The target is excinuclease ABC subunit C from an unclassified Candidatus Dependentiae bacterium, possibly only one domain of it.

Target sequence: MLEFYVYILECKDGSYYTGQTDNIEARISMHKQGLITTCYTYTRLPVKVVHVSTFASRAEAIGAEQQIKGWSRKKKEAFIKENFDLLQKLSNAKNNAKNKLKL
Starting design, an antibody Fv, numbered sequentially along each chain: VH: QVHLVQSGSELKKPGASVKVSCKASGYSFFHHPMKWVRQAPGQGLEWMGWINAFRGTPAYAQGFTGRFVFSLDTSVDTAFLEISSLKTEDTGIYYCATLLISIREFDPTRFEYKEVWGRGTLVTVSS VL: QSVLTQPPSASGTPGQSVNISCSGSSSIIGGNYVYWYQQLPGTAPKLLIYRDSKRPSGVPDRFSGSKSDTSASLAISGLRSEDEADYYCATTDEKKNRVLFGGGTKLTVL

A model of the two together, with the target as the first chain:
């Protein structure tokens, strides 16, 4: 099947890293082994996988990764916990604040 | 226990419509696209496309861009395939399937790549 | 006509090994992951091999996959009567957002 992934890692310092890949087990292994020496996670090992989503196209996975990377910590936590009602509320509040700044 | 439970067989006349359901349980329905595959009687497998809730827009393979509609109801974790203006060549078994990855255990040796398929829904279109 | 070509049938006796081939262009086979499915009579397809050569949990190691630039092969060693089924290769065609299935091979165990 078509297989593309977006994942979220929780780093040692409690920060989140969002990534995209077409080979999730190899990518997670590389993070955990410290093989990606220029990556945000390299200086924040160990890491814990807290989320994986699957997608049927690379464009969808890239779009989802970019969307999640732009989220506040509260939105990421709501998403990880699958609290979609809270995620919707947090998204609406951000949109309302953004619209007010246009004035 | 992951399950995809599909609705029962359908017998239809040409020109009618049909709606096949695929109820998911045991996994996060929102984060895993539902995929559809057709198999005509005595024939091979044919990719139809997919739909996911997070990104919203269904995608259809060539030849399925007209009379075929994928939809979701995330309140009951159910995917639907609707076929309008049925033709006799639409006769076949329609499968739903999804891909699951199990890596929340944080151990690469516990990685699991799992495809889950429904049993299929036989749709028969005859006069 | 299928983009992926499989022999329509194969046969063997219990305990033998068989290979089922899947042929295509280098852009379709060499450039993409190859998957293999088993379909027992009256059942849904079951994944045997993903990403060319990897087995999902629960698939016996007597099933193995390999590929070259224009061909993939499913090998079944220690053939058993329960292996009598249809076998499909598949590739992912990312640029066209589709999965291509081979025409299938009916394996008979004599």
């Amino acid at each position: 099947m078509l297989e593309f992934y977006v994942y979220i890692l929780e780093c040692k310092d409690g920060s989140y890293y969002t990534g995209q890949t077409d080979n999730i087990e190899a990518r997670i292994s590389m993070h955990k082994q410290g093989l990606i020496t220029t990556c945000y996670t390299y200086t924040r090992l160990p890491v814990k996988v807290v989320h994986v989503s699957t997608f049927a196209s690379r464009a969808e996975a890239i779009g989802a990764e970019q969307q999640i990377k732009g989220w506040s910590r509260k939105k990421k936590e709501a998403f990880i916990k699958e609290n979609f009602d809270l995620l919707q509320k947090l998204s609406n509040a951000k949109n309302n604040a953004k619209n007010k700044l246009k004035l | 226990q992951v399950h995809l439970v599909q609705s029962g067989s359908e017998l239809k006349k040409p020109g009618a419509s049909v709606k096949v359901s695929c109820k998911a349980s045991g996994y996060s329905f929102f984060h895993h696209p539902m995929k559809w595959v057709r198999q005509a009687p005595g024939q091979g497998l044919e990719w139809m496309g997919w739909i996911n809730a997070f990104r919203g827009t269904p995608a259809y393979a060539q030849g399925f861009t007209g009379r075929f509609v994928f939809s979701l109801d995330t309140s009951v974790d159910t995917a639907f395939l609707e076929i309008s203006s049925l033709k006799t060549e639409d006769t076949g078994i329609y499968y739903c399937a999804t891909l699951l990855i199990s890596i929340r255990e944080f151990d690469p040796t516990r990685f699991e790549y799992k495809e889950v398929w429904g049993r299929g829904t036989l749709v028969t279109v005859s006069s | 006509q299928s983009v992926l070509t499989q022999p329509p049938s194969a046969s063997g006796t219990p305990g033998q090994s068989v290979n089922i081939s899947c042929s295509g262009s280098s852009s379709i086979i060499g450039g993409n992951y190859v998957y293999w499915y088993q379909q027992l009579p009256g059942t849904a397809p079951k994944l045997l091999i993903y990403r060319d050569s990897k087995r999902p949990s629960g698939v016996p190691d007597r099933f193995s996959g390999s590929k070259s630039d224009t061909s993939a092969s499913l090998a079944i060693s220690g053939l058993r009567s329960e292996d009598e089924a249809d076998y499909y290769c598949a590739t992912t065609d990312e640029k066209k957002n589709r999965v291509l299935f081979g025409g299938g091979t009916k394996l008979t165990v004599l």

All structures here are computed models, and whether each change helps or hurts binding was likewise predicted by computer, never confirmed by measurement.

Q: The starting design is the first working design. Three swaps are made together: heavy-chain W50M, light-chain T92L and light-chain R98I. Heavy-chain Trp50 packs against Ala56 and Glu60 of the target, light-chain Thr92 lies against the target's Met1 and Leu2, and light-chain Arg98 only grazes Leu2. What happens to predicted binding?

A: The design scores far below the working design, which stays as it was. The model places none of the three new side chains with confidence, so there are no new contacts to read. One possible reason is that Met50 cannot replace the broad aromatic surface of Trp50, but the swaps came together and the blame cannot be divided.

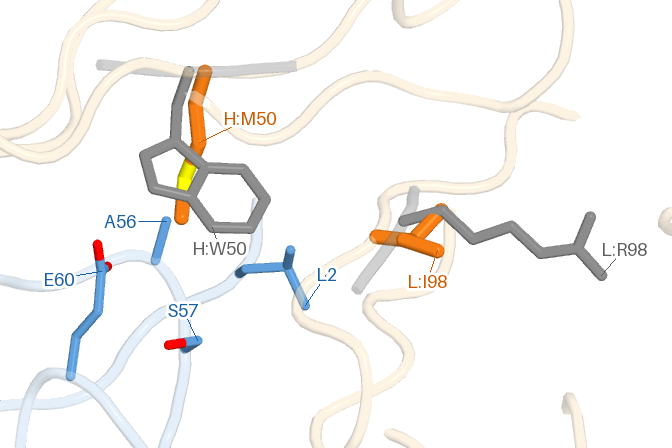
Heavy-chain W50M and light-chain R98I near the target's Leu2, Ala56, Ser57 and Glu60, with the old side chains gray, the new ones orange and the target's residues blue. Here and below, any dashes link polar atoms that lie close in one sampled model; the text goes by what most predictions agree on, which may be fewer bonds.

Q: Next comes a single swap in the long third loop of the heavy chain, P108N. Pro108 does little more than brush the target's Lys32. What does asparagine do here?

A: This swap is predicted to be helpful, and P108N joins the working design. Asn108 hydrogen-bonds to Lys32 through both its backbone and its side chain, packs on Lys48, and uses its side chain to reach the backbone of Val49. Nearby, heavy-chain Phe111 also gains packing on the target's Ile28. The likely reason is polarity: asparagine can hydrogen-bond where proline's side chain cannot.

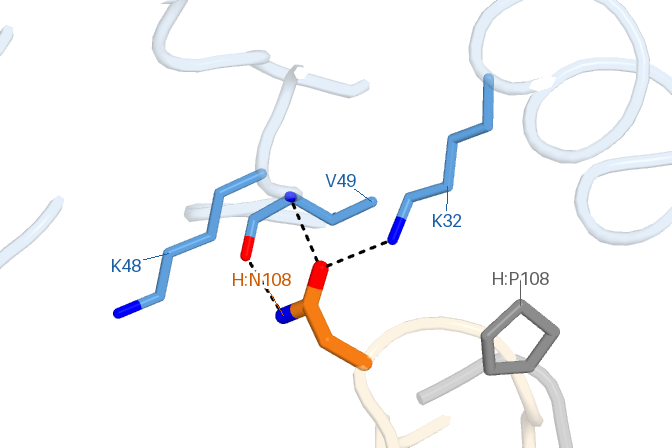
Heavy-chain P108N beside the target's Lys32, Lys48 and Val49.

Q: Now heavy-chain F111D, light-chain Y35F and light-chain R51Y are combined. Heavy-chain Phe111 packs on the target's Ile24, Glu25 and Ile28. Light-chain Tyr35 touches Met1 and Glu3 and hydrogen-bonds to Glu3 and to the backbone of Met1. Light-chain Arg51 forms salt bridges with Glu3 and Glu25 and hydrogen bonds with Tyr5 and Asn23. How does the design fare?

A: It scores far below the working design and is dropped. No confident placement emerges for any of the three new residues. Charge offers a plausible reason, since the swaps remove a positive side chain facing two target glutamates and add a negative one near Glu25. Which swap matters most is unresolved.

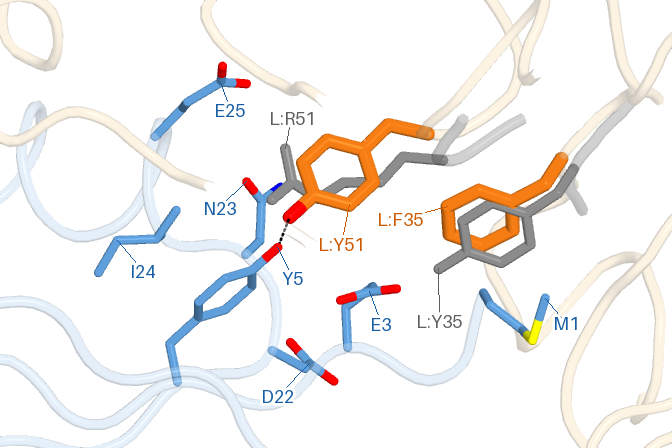
Light-chain R51Y and Y35F, with the target's Met1, Glu3, Tyr5, Asp22, Asn23, Ile24 and Glu25.

Q: Heavy-chain H31Y is paired with light-chain N97D. In the first heavy-chain loop, His31 packs on the target's His51, Phe79, Glu82 and Phe84, hydrogen-bonds to Ser53, and pairs backbone to backbone with Thr54. Light-chain Asn97 scarcely meets Ser57. Is the pair helpful, harmless or harmful?

A: Helpful, by prediction, and both swaps are kept. Tyr31 still packs on the same four residues, adds packing on Ser53, keeps the backbone pairing with Thr54, and gains a side-chain hydrogen bond to the backbone of Phe79. Asp97 remains at the margin. Tyrosine's larger aromatic ring probably suits this partly aromatic patch, although the gain belongs to the pair.

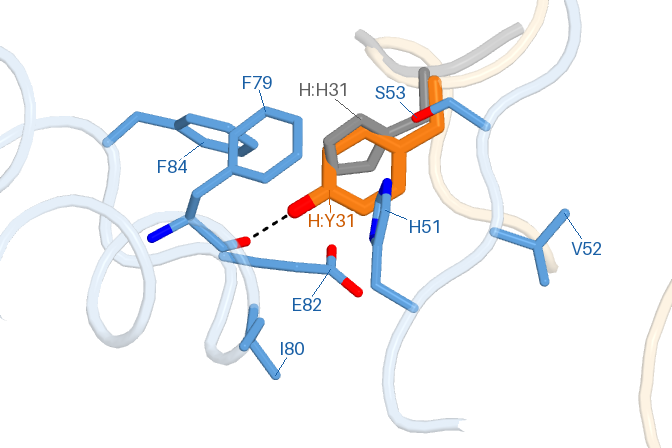
Heavy-chain H31Y among the target's His51, Val52, Ser53, Phe79, Ile80, Glu82 and Phe84.

Q: The next design carries heavy-chain I103R, light-chain Y35L and light-chain T92I. Heavy-chain Ile103 packs on the target's Val49, light-chain Tyr35 hydrogen-bonds to Glu3, and light-chain Thr92 packs on Leu2. What is the outcome?

A: This design scores below the working design, so none of its swaps is carried forward. Arg103 keeps the packing on Val49 and adds a side-chain hydrogen bond to that residue's backbone, Ile92 still packs on Leu2, and Leu35 packs on Met1. What disappears is the hydrogen bond from Tyr35 to Glu3, which leucine cannot make. That loss may contribute, but the trio does not isolate it.

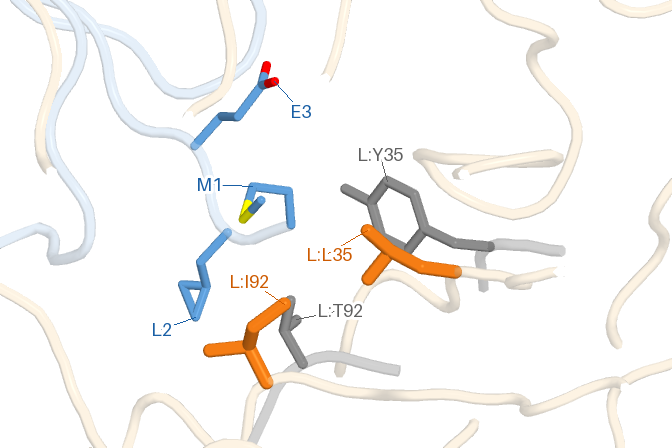
Light-chain T92I and Y35L near the target's Met1, Leu2 and Glu3.

Q: Heavy-chain N52Q, heavy-chain E112V and light-chain T92G are tried together. Asn52, in the second heavy-chain loop, hydrogen-bonds to the target's Glu60. Heavy-chain Glu112 has no steady contact with the target, and light-chain Thr92 packs on Leu2. Where does this design land?

A: It scores above the working design and replaces it, all three swaps included. Gln52 now hydrogen-bonds through its side chain to the backbone of Thr54 and packs on Phe55, while neighboring heavy-chain Arg55 picks up a salt bridge with Glu60. Val112 still has no steady contact, and Gly92 only skims Met1 and Leu2. Glutamine's extra length may help it reach Thr54, but the credit stays shared.

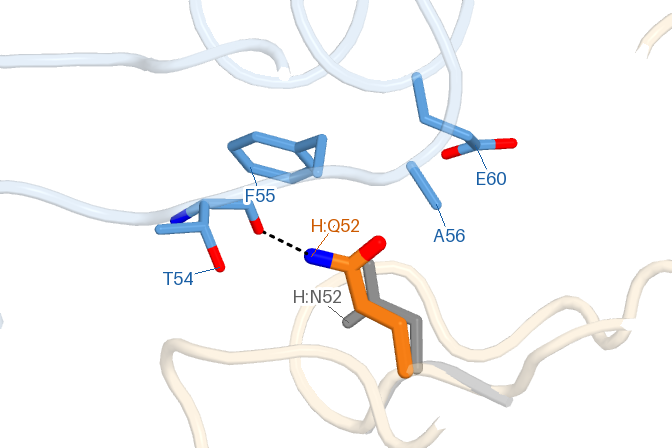
Heavy-chain N52Q with the target's Thr54, Phe55, Ala56 and Glu60.

Q: Heavy-chain F54N, heavy-chain R55I and light-chain D97Y make up the next design. Heavy-chain Phe54 packs on the target's Phe55, Ala64, Gln67, Ile68, Trp71 and Phe79. Its neighbor Arg55 packs on Phe55, Glu60, Gly63 and Ala64, with a salt bridge to Glu60 and a hydrogen bond to Gln67. Light-chain Asp97 has only marginal contact with Leu2 and Ser57. What is predicted?

A: The combination is predicted to be harmful, and the working design does not change. Asn54 leaves the greasy patch, packing instead on the target's Leu101 and pairing backbone to backbone with Lys102. Ile55 keeps only Phe55 and Glu60, without the salt bridge, while Tyr97 packs on Ser57. A small polar side chain is probably a poor substitute for phenylalanine among apolar residues, though the loss of Arg55 may also count.

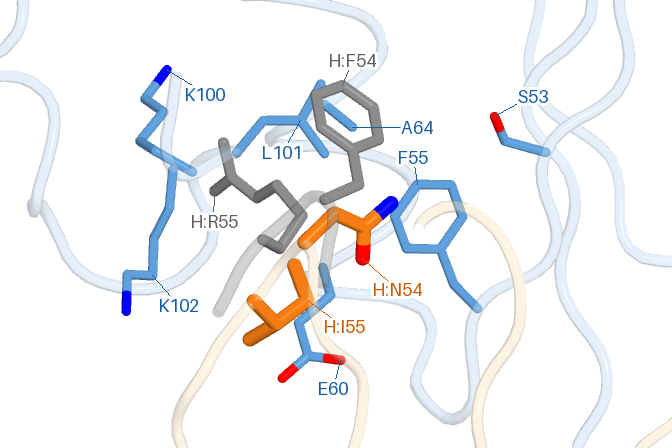
Heavy-chain F54N and R55I, with the target's Ser53, Phe55, Glu60, Ala64, Lys100, Leu101 and Lys102.

Q: Heavy-chain F111R is tested alone. Phe111 packs on the target's Ile24, Glu25 and Ile28. What does arginine do?

A: It is predicted to be roughly harmless: the design scores level with the working design, which keeps Phe111. Arg111 makes no steady target contact, and heavy-chain Asn108 loses its contacts with Lys32 and Lys48. Elsewhere, heavy-chain Trp47 packs on Met1, and heavy-chain Leu99 packs on Tyr5 and gains a backbone hydrogen bond to Thr54. These gains may offset the losses, but the contacts alone do not settle it.

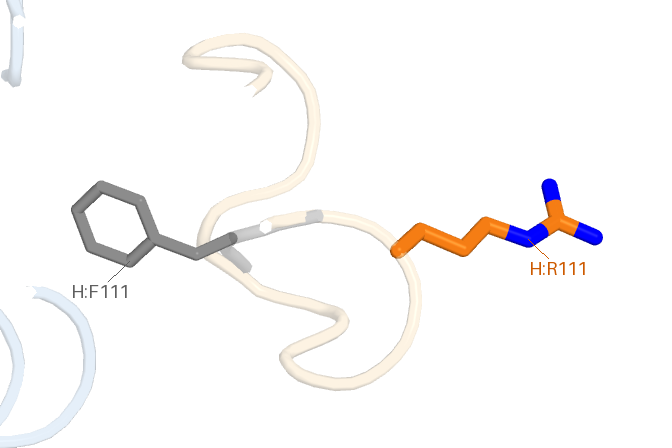
Heavy-chain F111R, with no target residue close enough to be drawn.

Q: Heavy-chain F54D, light-chain Y35K and light-chain R51L come next. Phe54 still fills the patch of Phe55, Ala64, Gln67, Ile68, Trp71 and Phe79 on the target. Light-chain Tyr35 packs on Met1 and Glu3 and hydrogen-bonds to Glu3, and light-chain Arg51 holds its salt bridges with Glu3 and Glu25. How does the trio score?

A: Far below the working design, so it is set aside. Asp54 has no steady target contact, and Leu51 packs only on Asn23. Lys35 does form a salt bridge with Glu3, yet the design as a whole is not rescued. A charged aspartate is likely ill suited to a largely apolar patch, but three swaps share the result.

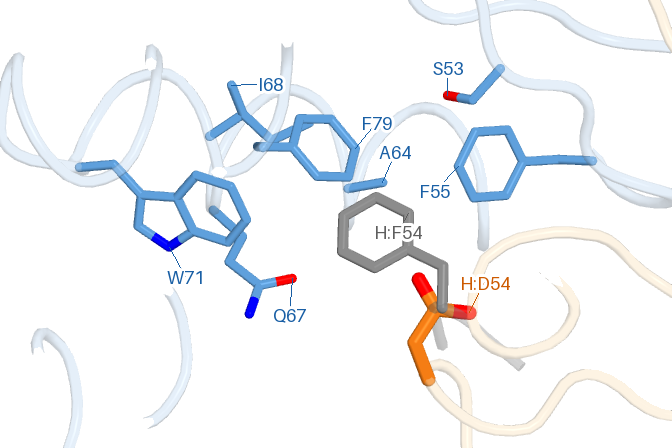
Heavy-chain F54D near the target's Ser53, Phe55, Ala64, Gln67, Ile68, Trp71 and Phe79.

Q: Two light-chain swaps, R51P and G92R, are paired. Arg51 bridges the target's Glu3 and Glu25 and hydrogen-bonds to Tyr5 and Asn23, whereas Gly92 hardly meets Met1 and Leu2. Does the pair help?

A: No; it is predicted to be harmful and goes no further. Pro51 packs on Met1 alone. Arg92 gains packing on Leu2 and Phe4 and a side-chain hydrogen bond to the backbone of Ala56, so new contacts do not guarantee a better score. The uncharged proline cannot replace Arg51's salt bridges, which may be the main cost, though Arg92 could also contribute.

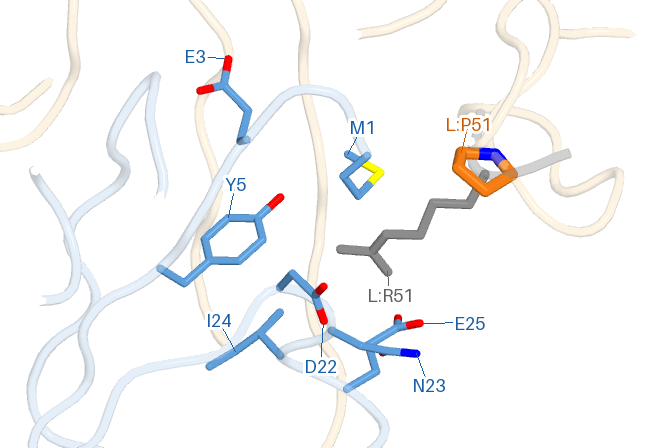
Light-chain R51P with the target's Met1, Glu3, Tyr5, Asp22, Asn23, Ile24 and Glu25.

Q: Heavy-chain Y113F and light-chain D97E are introduced together. Heavy-chain Tyr113 packs on the target's Glu3 and hydrogen-bonds to it. Light-chain Asp97 sits at the edge, near Leu2 and Ser57. What changes?

A: Very little: the design scores about even with the working design, which is retained. Phe113 still packs on Glu3 but has no hydroxyl with which to hydrogen-bond, and Glu97 stays peripheral. The retained aromatic packing may be enough here, although a small effect from one swap could hide one from the other.

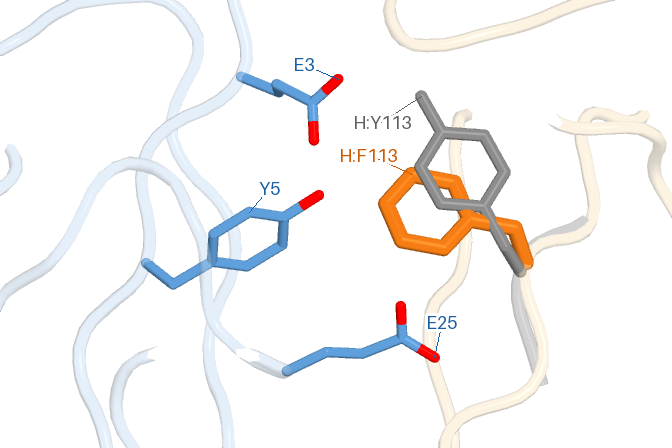
Heavy-chain Y113F beside the target's Glu3, Tyr5 and Glu25.

Q: Heavy-chain Q52V is joined with light-chain G92Y. Gln52 hydrogen-bonds to the backbone of the target's Thr54 and packs on Phe55, while Gly92 touches Met1 and Leu2 only lightly. What follows?

A: A large predicted loss, and the working design stands. Val52 has no steady target contact. Tyr92 packs on Leu2, Phe4, Ser57 and Arg58 and hydrogen-bonds to the backbone of Arg58, but heavy-chain Tyr31 loses its backbone pairing with Thr54. Valine cannot hydrogen-bond through its side chain as glutamine does, and the bulk of Tyr92 may also disturb the fit; the pair does not separate these.

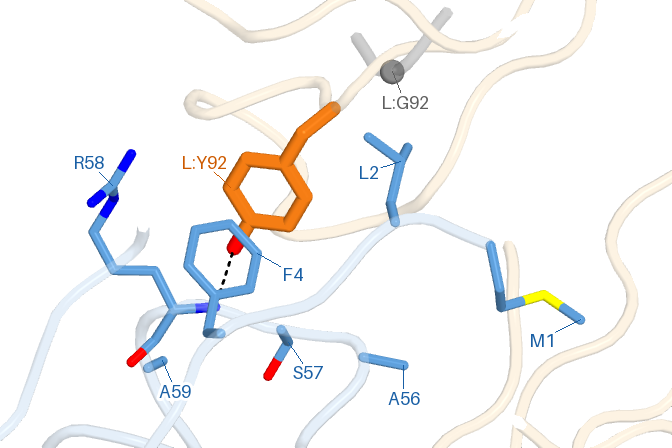
Light-chain G92Y with the target's Met1, Leu2, Phe4, Ala56, Ser57, Arg58 and Ala59.

Q: Two swaps fall in the first heavy-chain loop, S28T and F30L. Ser28 hydrogen-bonds to the target's Glu82, and Phe30 packs on Phe79 and Phe84. Is the pair helpful, harmless or harmful?

A: It is predicted to be helpful, and both swaps enter the working design. Thr28 keeps the hydrogen bond to Glu82 and now packs on Glu82 and Phe84, while Leu30 still packs on both phenylalanines. Threonine's extra methyl group plausibly adds contact without giving up the hydroxyl, but the share owed to each swap is unknown.

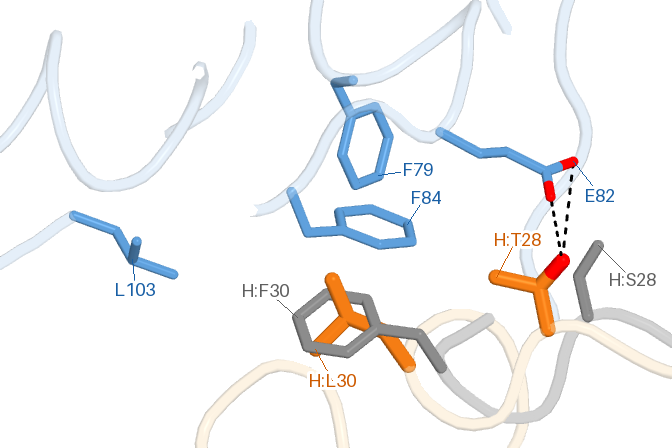
Heavy-chain F30L and S28T near the target's Phe79, Glu82, Phe84 and Leu103.

Q: Light-chain E94M is tried alone. Glu94 packs on the target's Phe4 and Arg58 and forms a salt bridge with Arg58. What does methionine bring?

A: The swap is predicted to be harmless, scoring about the same, and Glu94 remains. Met94 gives up the salt bridge but keeps packing on Phe4 and adds contact with Asp22. Its flexible, apolar side chain may make up for the lost charge.

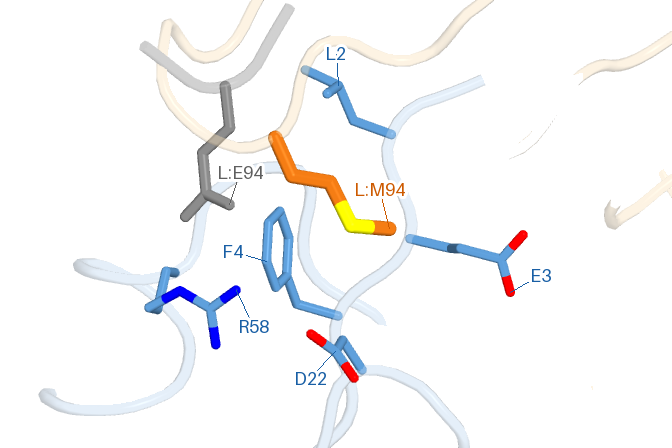
Light-chain E94M among the target's Leu2, Glu3, Phe4, Asp22 and Arg58.

Q: Heavy-chain P33A is paired with light-chain E94V. Pro33 packs on the target's Thr54, Phe55 and Ala56, and Glu94 again packs on Phe4 and bridges Arg58. What is the result?

A: The pair scores below the working design and is not kept. Ala33 packs only on Phe55, though its backbone hydrogen-bonds to Thr54, and Val94 packs on Phe4 without the salt bridge. Alanine's smaller side chain offers less to pack, a plausible part of the cost, but E94V was not tested alone.

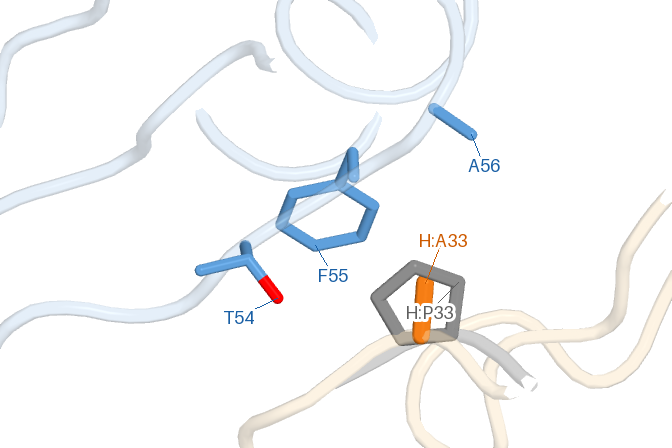
Heavy-chain P33A with the target's Thr54, Phe55 and Ala56.

The best design overall is therefore the one completed by S28T and F30L. It also carries heavy-chain P108N, H31Y, N52Q and E112V and light-chain N97D and T92G, and it is predicted to bind far better than the start.

Final design: VH: QVHLVQSGSELKKPGASVKVSCKASGYTFLYHPMKWVRQAPGQGLEWMGWIQAFRGTPAYAQGFTGRFVFSLDTSVDTAFLEISSLKTEDTGIYYCATLLISIREFDNTRFVYKEVWGRGTLVTVSS VL: QSVLTQPPSASGTPGQSVNISCSGSSSIIGGNYVYWYQQLPGTAPKLLIYRDSKRPSGVPDRFSGSKSDTSASLAISGLRSEDEADYYCATGDEKKDRVLFGGGTKLTVL

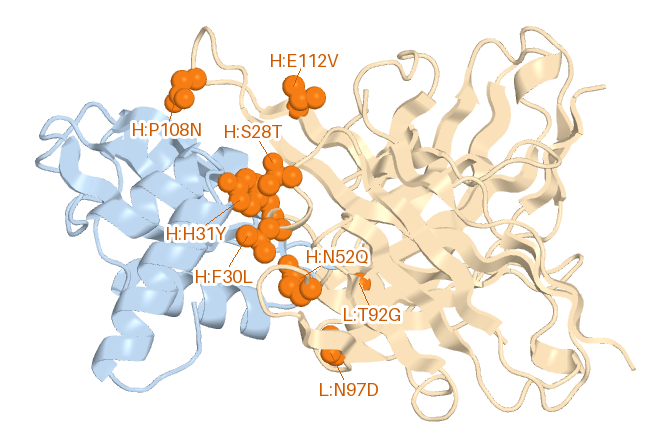
The whole final complex, with the target pale blue, the binder pale orange and the side chains that differ from the start shown as orange spheres.

Q: What does this target want from a binder?

A: The predictions favor a heavy chain that fills the target's apolar patch around Phe55, Ile68, Trp71 and Phe79. Position 54 appears to need a large aromatic side chain; both polar replacements sit in losing designs. Beside it, Tyr31 and Leu30 suit the surface near Phe79 and Phe84, and Thr28 can add a hydrogen bond to Glu82. Position 52 seems to favor a side chain that reaches and hydrogen-bonds to Thr54's backbone. The clearest single lesson is Asn108, whose polar side chain serves Lys32 and Val49 where proline did not.

On the light chain, a positive Arg51 opposite Glu3 and Glu25 looks valuable: every design without it scores lower, though always with other swaps present. Tyr35 follows the same pattern, with the same doubt. Small Gly92 is the safer choice, since bulkier residues there appear only in losing designs. Heavy-chain position 111 tolerates arginine, and light-chain position 94 tolerates methionine. Best avoided are polar or acidic residues in the apolar patch, loss of positive charge near the glutamates, and judging a swap by its new contacts alone.